The target is the integrase catalytic domain of the Pol polyprotein from equine infectious anemia virus.

Target sequence: QGSGPAGCVMRSPNHWQADCTHLDNKIILTFVESNSGYIHATLLSKENALCTSLAILEWARLFSPKSLHTDNGTNFVAEPVVNLLKFLKIAHTTGIPYHPESQGIVERANRTLKEKIQSHRDNTQTLEAALQLALITCNKGRESMGGQTPWEVFITNQ

Starting minibinder sequence: PVITEEEYAYFMPIIDKMQDFVAQVEAEDAENGEGSLDELSEEQEKRNDELEQEFADFLNDWFAQ

The two are predicted to dock like this:
């Protein structure tokens, strides 16, 4: 079952994937909207259920998402996080271990985001500032073969 | 929709506590020169675990209504 029966490979509006990644001894929680490739990301103080819950609440308020796919990271499967997602009426699915298509979208987004962050390192005083510039570049940069940025696709399919 | 006004208002007190705790940890880490570390101190971990449990209990109570 490698094709994502729980909808983890579907590219439909308002269906998201999230993952944590690390850069410069800091934690980045990345959310990617699967249809558009639009990226929302924030720094976490700690990679735990409490900080993850706060970030999920902020993301949910901003985007009114329908679903979230994550891996089985302890912060994503903790009872408070699972129950928060139920409270917010957001469907939560987890990937099947060792099936890369279950997490491929957000993993690629993390690689791209890290590359853009590093390209801004010399021009910014903080990782937070570099992250914000990188998000602008990823979401609104004109690098797409189709002529639409992730932001343009995201906003037109709302 | 993600959350109604009534649901949001009901949850704001616990959310405020969680945000205040994160701010406290960040300030404590900066004072101790540990702001670049991902780990909580033993004392911070006890406070974190209590607050996580309070949040979990709050959500469980909501679903039991």
């Amino acid at each position: 079952q490698g094709s994502g029966p729980a909808g983890c490979v579907m590219r439909s509006p308002n269906h998201w994937q999230a993952d944590c990644t690390h850069l410069d001894n800091k934690i980045i929680l990345t959310f990617v909207e699967s249809n558009s490739g639009y990226i929302h990301a924030t720094l976490l103080s700690k990679e735990n259920a409490l900080c993850t819950s706060l970030a999920i609440l902020e993301w949910a308020r901003l985007f009114s998402p329908k679903s979230l796919h994550t891996d089985n990271g302890t912060n994503f499967v903790a009872e408070p996080v699972v129950n928060l997602l139920k409270f917010l009426k957001i469907a939560h699915t987890t990937g099947i271990p060792y099936h890369p298509e279950s997490q491929g979208i957000v993993e690629r987004a993390n690689r791209t985001l890290k590359e853009k962050i590093q390209s801004h390192r010399d021009n910014t005083q903080t990782l937070e500032a570099a992250l914000q510039l990188a998000l602008i570049t990823c979401n609104k940069g004109r690098e797409s073969m189709g002529g639409q940025t992730p932001w343009e696709v995201f906003i037109t399919n709302q | 929709p993600v959350i109604t006004e009534e649901e949001y208002a009901y949850f704001m007190p616990i959310i405020d506590k969680m945000q205040d705790f994160v701010a406290q940890v960040e300030a404590e880490d900066a004072e101790n020169g540990e702001g670049s570390l991902d780990e909580l101190s033993e004392e911070q971990e006890k406070r974190n675990d209590e607050l996580e449990q309070e949040f979990a209990d709050f959500l469980n109570d909501w679903f039991a209504q």

All structures and binding effects described here are predicted by a model, and none is measured in a laboratory.

The first candidate carries Leu59→Val in the binder's second helix, and predicted binding is weaker. Leucine lies against target Asn83, Leu84 and Phe87, whereas valine keeps only Asn83, probably because it is too short to span this patch. The starting sequence remains the working design.

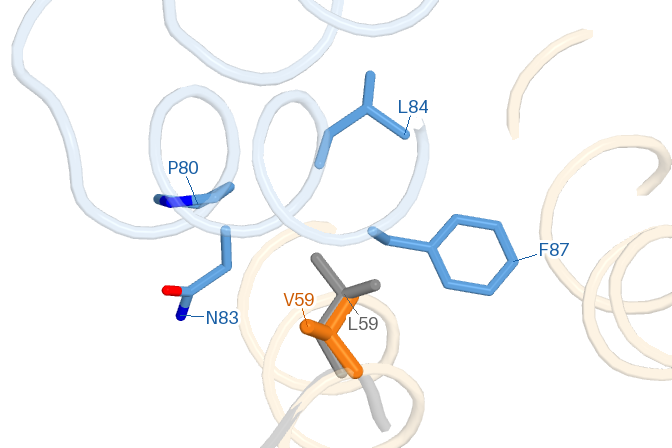
Leu59→Val beside target Pro80, Asn83, Leu84 and Phe87, with the old side chain gray, the new one orange and target residues blue. Here and below, any dashes link polar atoms that lie close in one sampled model; the discussion ignores those that don't recur across predictions.

Phe63→Tyr, a turn further along, leaves predicted binding about the same. Tyrosine stays against target Phe87 and trades packing with Asn83 and Lys86 for hydrogen bonds to the backbone of Lys86 and Phe87. The exchange appears even, and it is not kept.

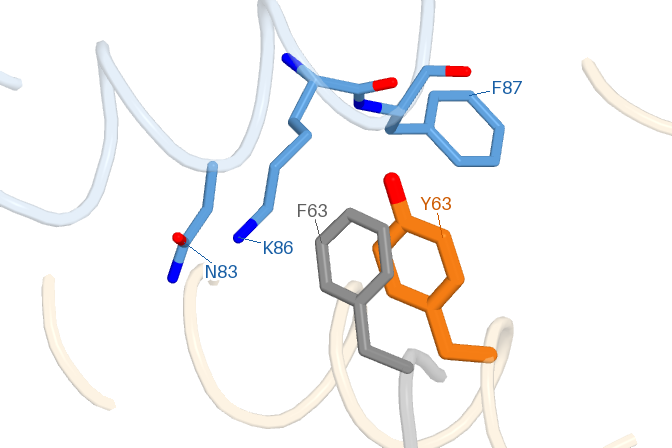
Phe63→Tyr near target Asn83, Lys86 and Phe87.

Together, Gly35→Glu and Leu37→His, in the loop between the binder's helices, are expected to help. Position 35, previously without a steady partner, now grazes target Lys26. Leu37 only brushed target Asn25 and Lys46, while His37 makes a backbone hydrogen bond to Lys46. Both mutations enter the working design.

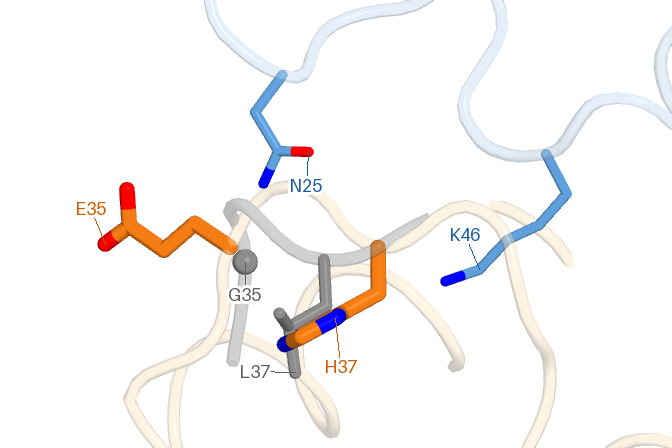
Gly35→Glu and Leu37→His with target Asn25 and Lys46.

Reverting His37→Leu alone has a neutral predicted effect. Leucine makes the same backbone bond to target Lys46, so that bond does not need histidine, and Glu35 seems the likelier source of the preceding gain. The working design keeps His37.

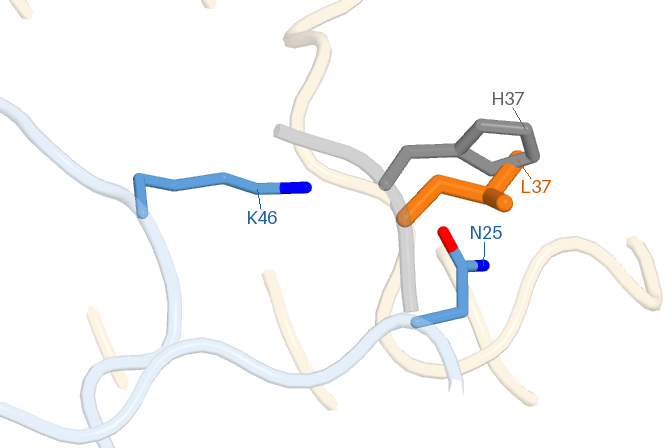
His37→Leu beside target Asn25 and Lys46.

The next candidate combines Pro1→Asn, Met18→Trp, Leu59→Ile and Phe63→Ile, and the predicted effect is negative. Position 1 stays peripheral, and Trp18 adds target Ser53 to methionine's contacts with Leu50 and Leu54. However, Ile59 loses target Leu84, and Ile63 gives up phenylalanine's hold on target Asn83, Lys86 and Phe87. Poorer packing along the second helix is a plausible cause, though no single mutation can be blamed. The set is dropped.

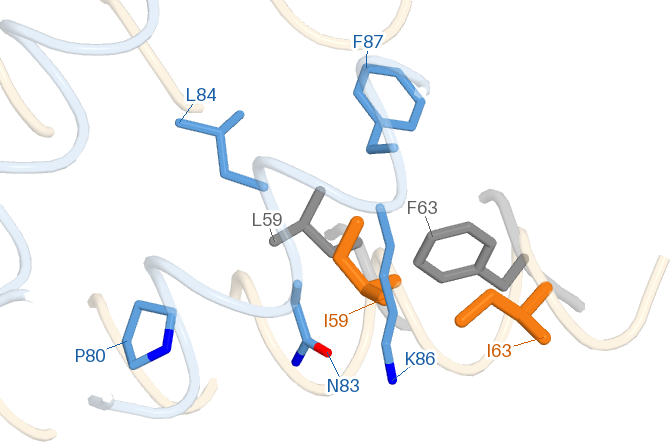
Leu59→Ile and Phe63→Ile near target Pro80, Asn83, Leu84, Lys86 and Phe87.

With Phe63→Met, predicted binding is stronger. Methionine meets the same target residues, Asn83, Lys86 and Phe87, and its flexible chain may fit them better than a rigid ring. Elsewhere, binder Glu52 settles against target Ala49 and Pro80, and binder Gln53 gains a hydrogen bond to target Glu79. Met63 joins the working design.

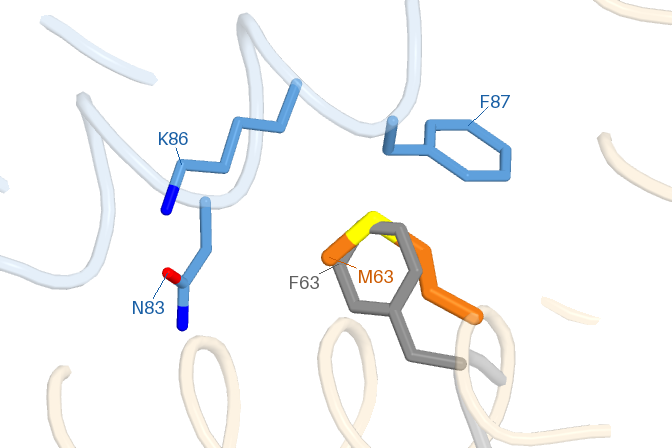
Phe63→Met with target Asn83, Lys86 and Phe87.

Ser36→Trp in the loop makes little difference to predicted binding. Tryptophan rests on target Ser45, which serine only skimmed, but the backbone bond from binder Glu39 to target Lys46 disappears, perhaps cancelling any benefit. Ser36 stays.

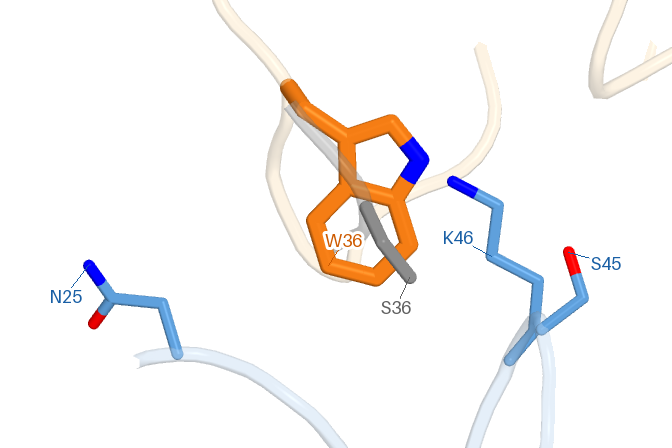
Ser36→Trp near target Asn25, Ser45 and Lys46, with the old binder laid onto the new pose.

A small residue at the same place, Ser36→Ala, is expected neither to help nor to hurt. A glancing contact with target Ser45 gives way to equally faint ones with Asn25 and Lys26, suggesting that this side chain contributes little here. The working design is unchanged.

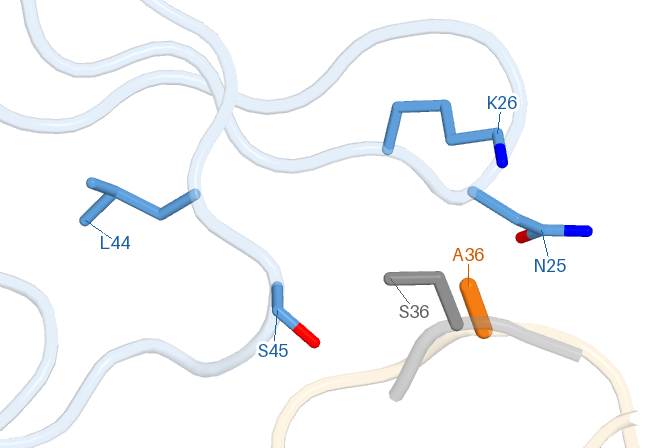
Ser36→Ala among target Asn25, Lys26, Leu44 and Ser45.

His37→Leu returns, now alongside Met63, and predicted binding holds level. Histidine here only grazes target Ser45 and Lys46, while leucine nestles against Asn25, Lys26 and Ile27. The loop both gains and loses backbone hydrogen bonds, so it seems to rearrange without net benefit. The mutation is not adopted.

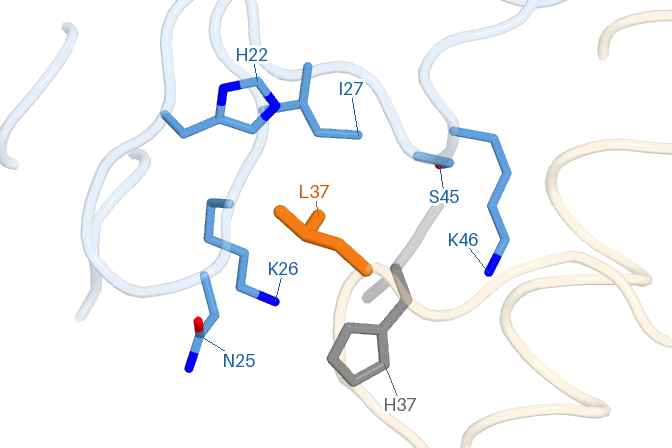
His37→Leu with target His22, Asn25, Lys26, Ile27, Ser45 and Lys46.

For Ile3→Phe, Gln19→Lys, His37→Leu and Glu39→Pro together, the predicted effect is positive. Positions 3 and 19 keep their respective target partners, Phe87 and Leu54. Leu37 lies against target His22, Asn25 and Ile27. Pro39 loses the backbone bond to target Lys46, while binder Glu35 gains one. Proline restricts the backbone and may steady the loop, but the credit cannot be assigned, and Leu37 alone made no difference. All four mutations pass into the working design.

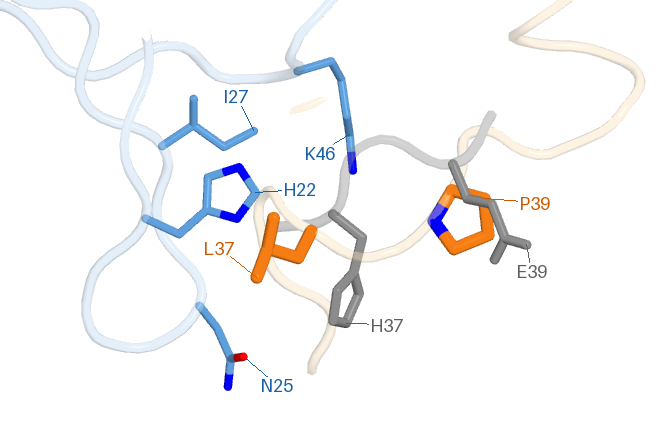
His37→Leu and Glu39→Pro near target His22, Asn25, Ile27 and Lys46.

Ile15→Thr, in the first helix, is expected to hurt. Threonine retains isoleucine's contact with target Leu57 and even adds Leu54, but it brings a hydroxyl to a greasy surface that probably cannot repay the loss of water around it. Touching more residues need not mean a better fit, and Ile15 stays.

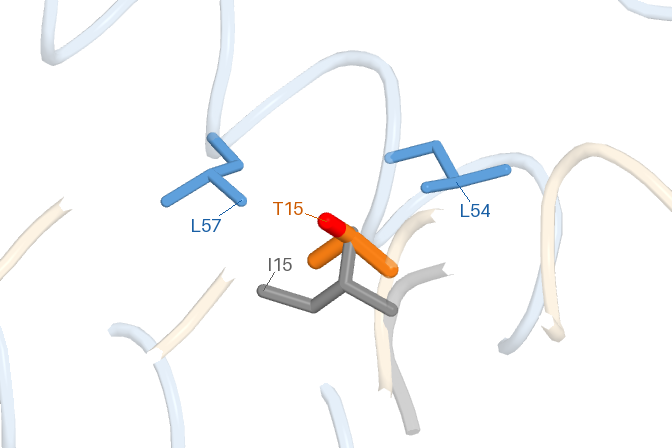
Ile15→Thr beside target Leu54 and Leu57.

Predicted binding is weaker with Met63→Ala. Methionine spans target Asn83, Lys86 and Phe87, whereas alanine's methyl group hardly reaches Phe87. The position appears to need a longer side chain, so Met63 is retained.

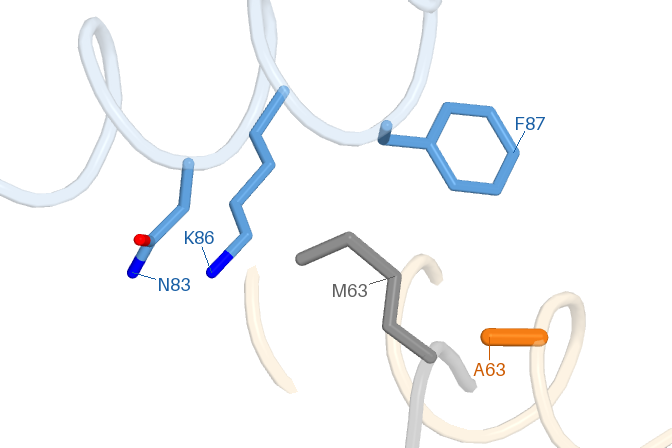
Met63→Ala with target Asn83, Lys86 and Phe87.

Leu37→Val produces no clear shift in predicted binding. Valine loses target Ile27, keeps His22 and Asn25, and adds a hydrogen bond between its backbone and that of Asn25, which may offset the lost packing. The working design keeps leucine.

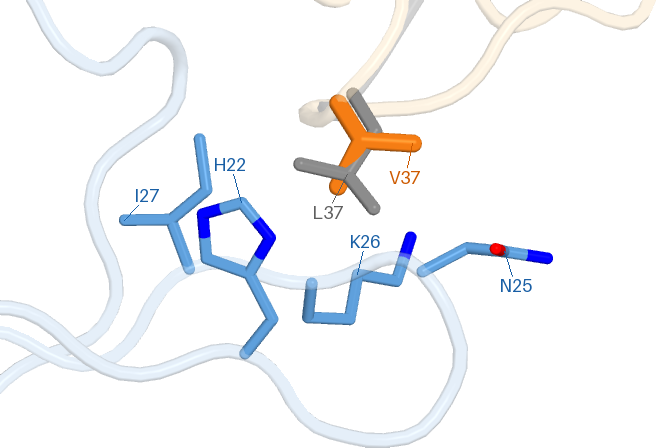
Leu37→Val near target His22, Asn25, Lys26 and Ile27.

Pairing Glu34→Ala with Leu37→Gly has a neutral predicted effect. Position 34 has no lasting target contact in either form. Glycine gives up leucine's packing against target His22, Asn25 and Ile27 but bonds to the Asn25 backbone, again suggesting that the main chain can compensate. Neither mutation is kept.

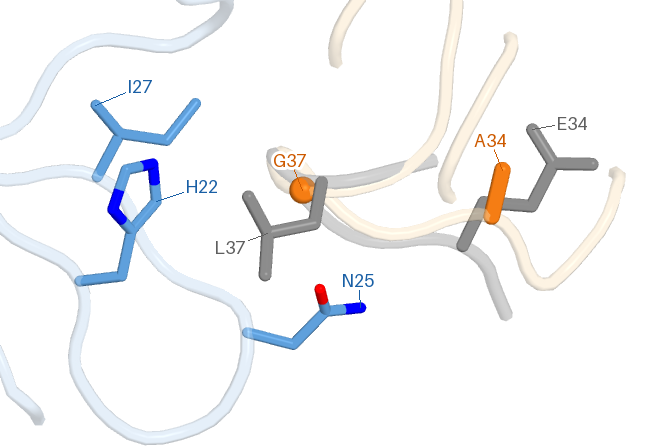
Glu34→Ala and Leu37→Gly with target His22, Asn25 and Ile27.

A candidate with Lys19→Arg, Glu35→Gly, Ser36→Ala and Arg47→Thr leaves predicted binding essentially unchanged. Arg19 still meets target Leu54, and Gly35 preserves the backbone bond to target Lys46, so glutamate seems dispensable in this version of the loop. Ala36 stays against target Ile27 but lacks serine's hydrogen bonds to the backbone of target Leu44 and Ser45. Position 47 has no steady contact before or after. The set is left aside.

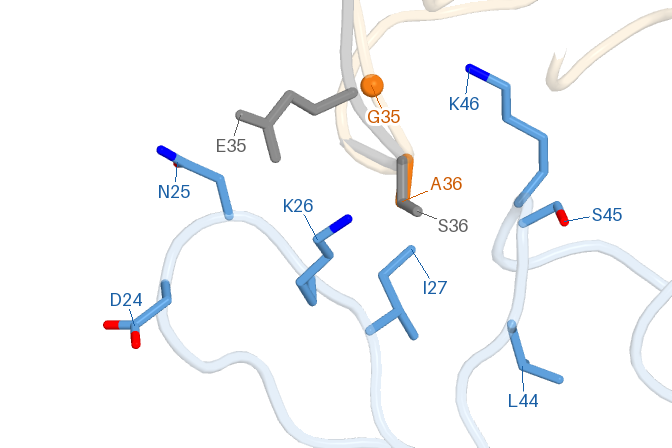
Glu35→Gly and Ser36→Ala among target Asn25, Ile27, Leu44, Ser45 and Lys46.

With Leu37→Ile and Leu59→Ile, predicted binding is about the same. Ile37 lets go of target His22 and Ile27 but stays by Asn25 and bonds to its backbone. Ile59 loses target Phe87 while holding Asn83 and Leu84. Both earlier candidates that altered position 59 lost Leu84 and fared worse, hinting that this contact matters more. The binder keeps both leucines.

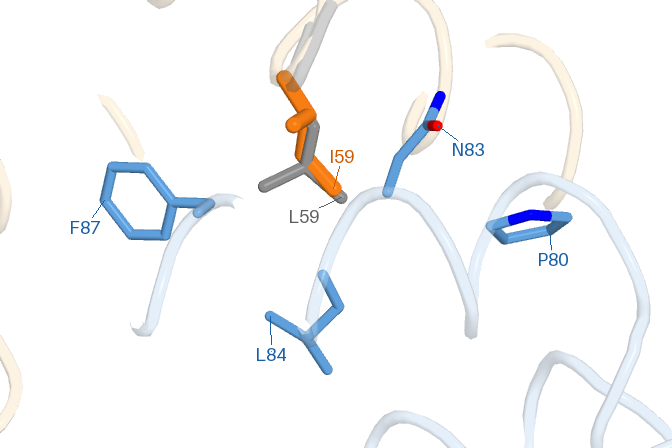
Leu59→Ile beside target Pro80, Asn83, Leu84 and Phe87.

Lys19→Phe is expected to have little effect. The ring leans on target Leu54, as lysine, glutamine and arginine do, so a range of sizeable side chains can apparently supply this contact. Lys19 remains.

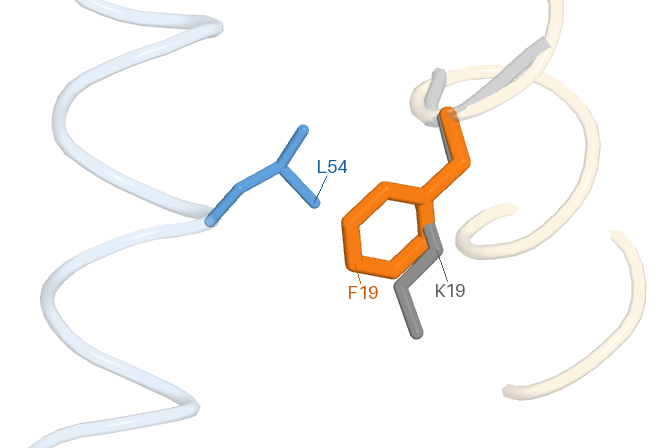
Lys19→Phe next to target Leu54.

The charge reversal Glu7→Arg in the first helix has a negative predicted effect. Both side chains lie against target Phe87, so the local contact does not explain the result. Binder Phe3 slips off that same ring and binder Val25 leaves target Lys46, which may reflect a wider shift in pose. Glu7 is retained.

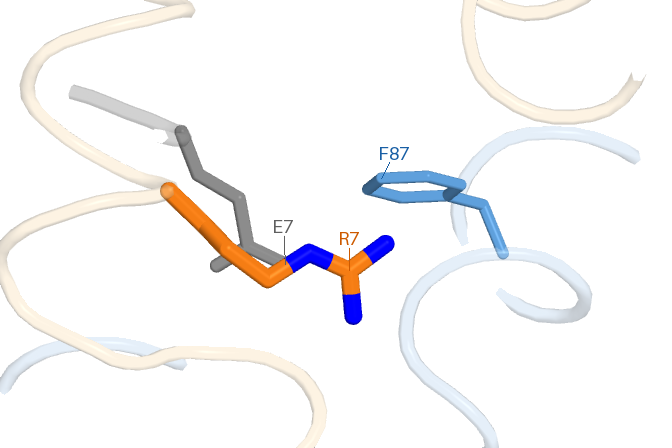
Glu7→Arg beside target Phe87, with the old binder laid onto the new pose.

With Phe55→Ser in the second helix, predicted binding is far weaker. Phenylalanine presses against target Ser53 and Leu84, while serine only brushes Leu50 and Pro80. Binder Glu7 and Phe11 also lose target Phe87. Replacing the ring with a small polar group probably leaves a hollow in the hydrophobic center of the interface, and the mutation is rejected.

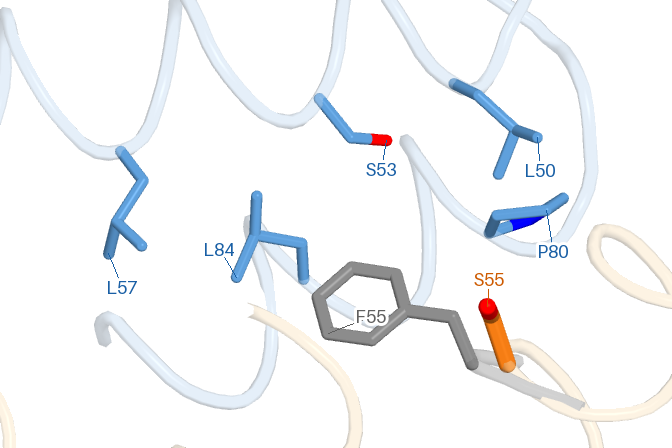
Phe55→Ser among target Leu50, Ser53, Leu57, Pro80 and Leu84.

The best design overall is the working design carrying Ile3→Phe, Gln19→Lys, Gly35→Glu, Glu39→Pro and Phe63→Met, with position 37 back at its original leucine. Its predicted binding is far stronger than that of the start, and its interface is modelled with confidence.

Final sequence: PVFTEEEYAYFMPIIDKMKDFVAQVEAEDAENGEESLDPLSEEQEKRNDELEQEFADFLNDWMAQ

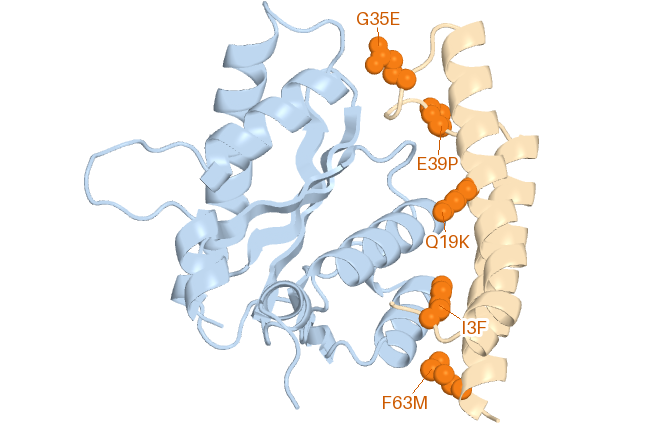
The final complex, with the target pale blue, the binder pale orange and side chains that differ from the start as orange spheres.

The predictions favor a binder that covers the target's helical face, around Leu50, Leu54, Leu57, Leu84 and Phe87, with well-fitted hydrophobic side chains. That means a large nonpolar residue such as phenylalanine at binder position 55, a nonpolar one such as isoleucine at 15, a residue that reaches target Leu84 at 59, and a long, flexible methionine at 63. Binder Phe3, Glu7, Phe11 and Trp62 gather around target Phe87. Polar links, such as the salt bridge from binder Asp29 to target Lys46, complete the modelled interface but were not varied directly.

Position 19 accepts varied large side chains, and loop positions 34 to 37 are tolerant, probably because much of the loop's grip comes through its backbone. The changes to avoid are those expected to hurt: alanine at 63, valine at 59, threonine at 15, arginine at 7 and, above all, a small polar residue such as serine at 55.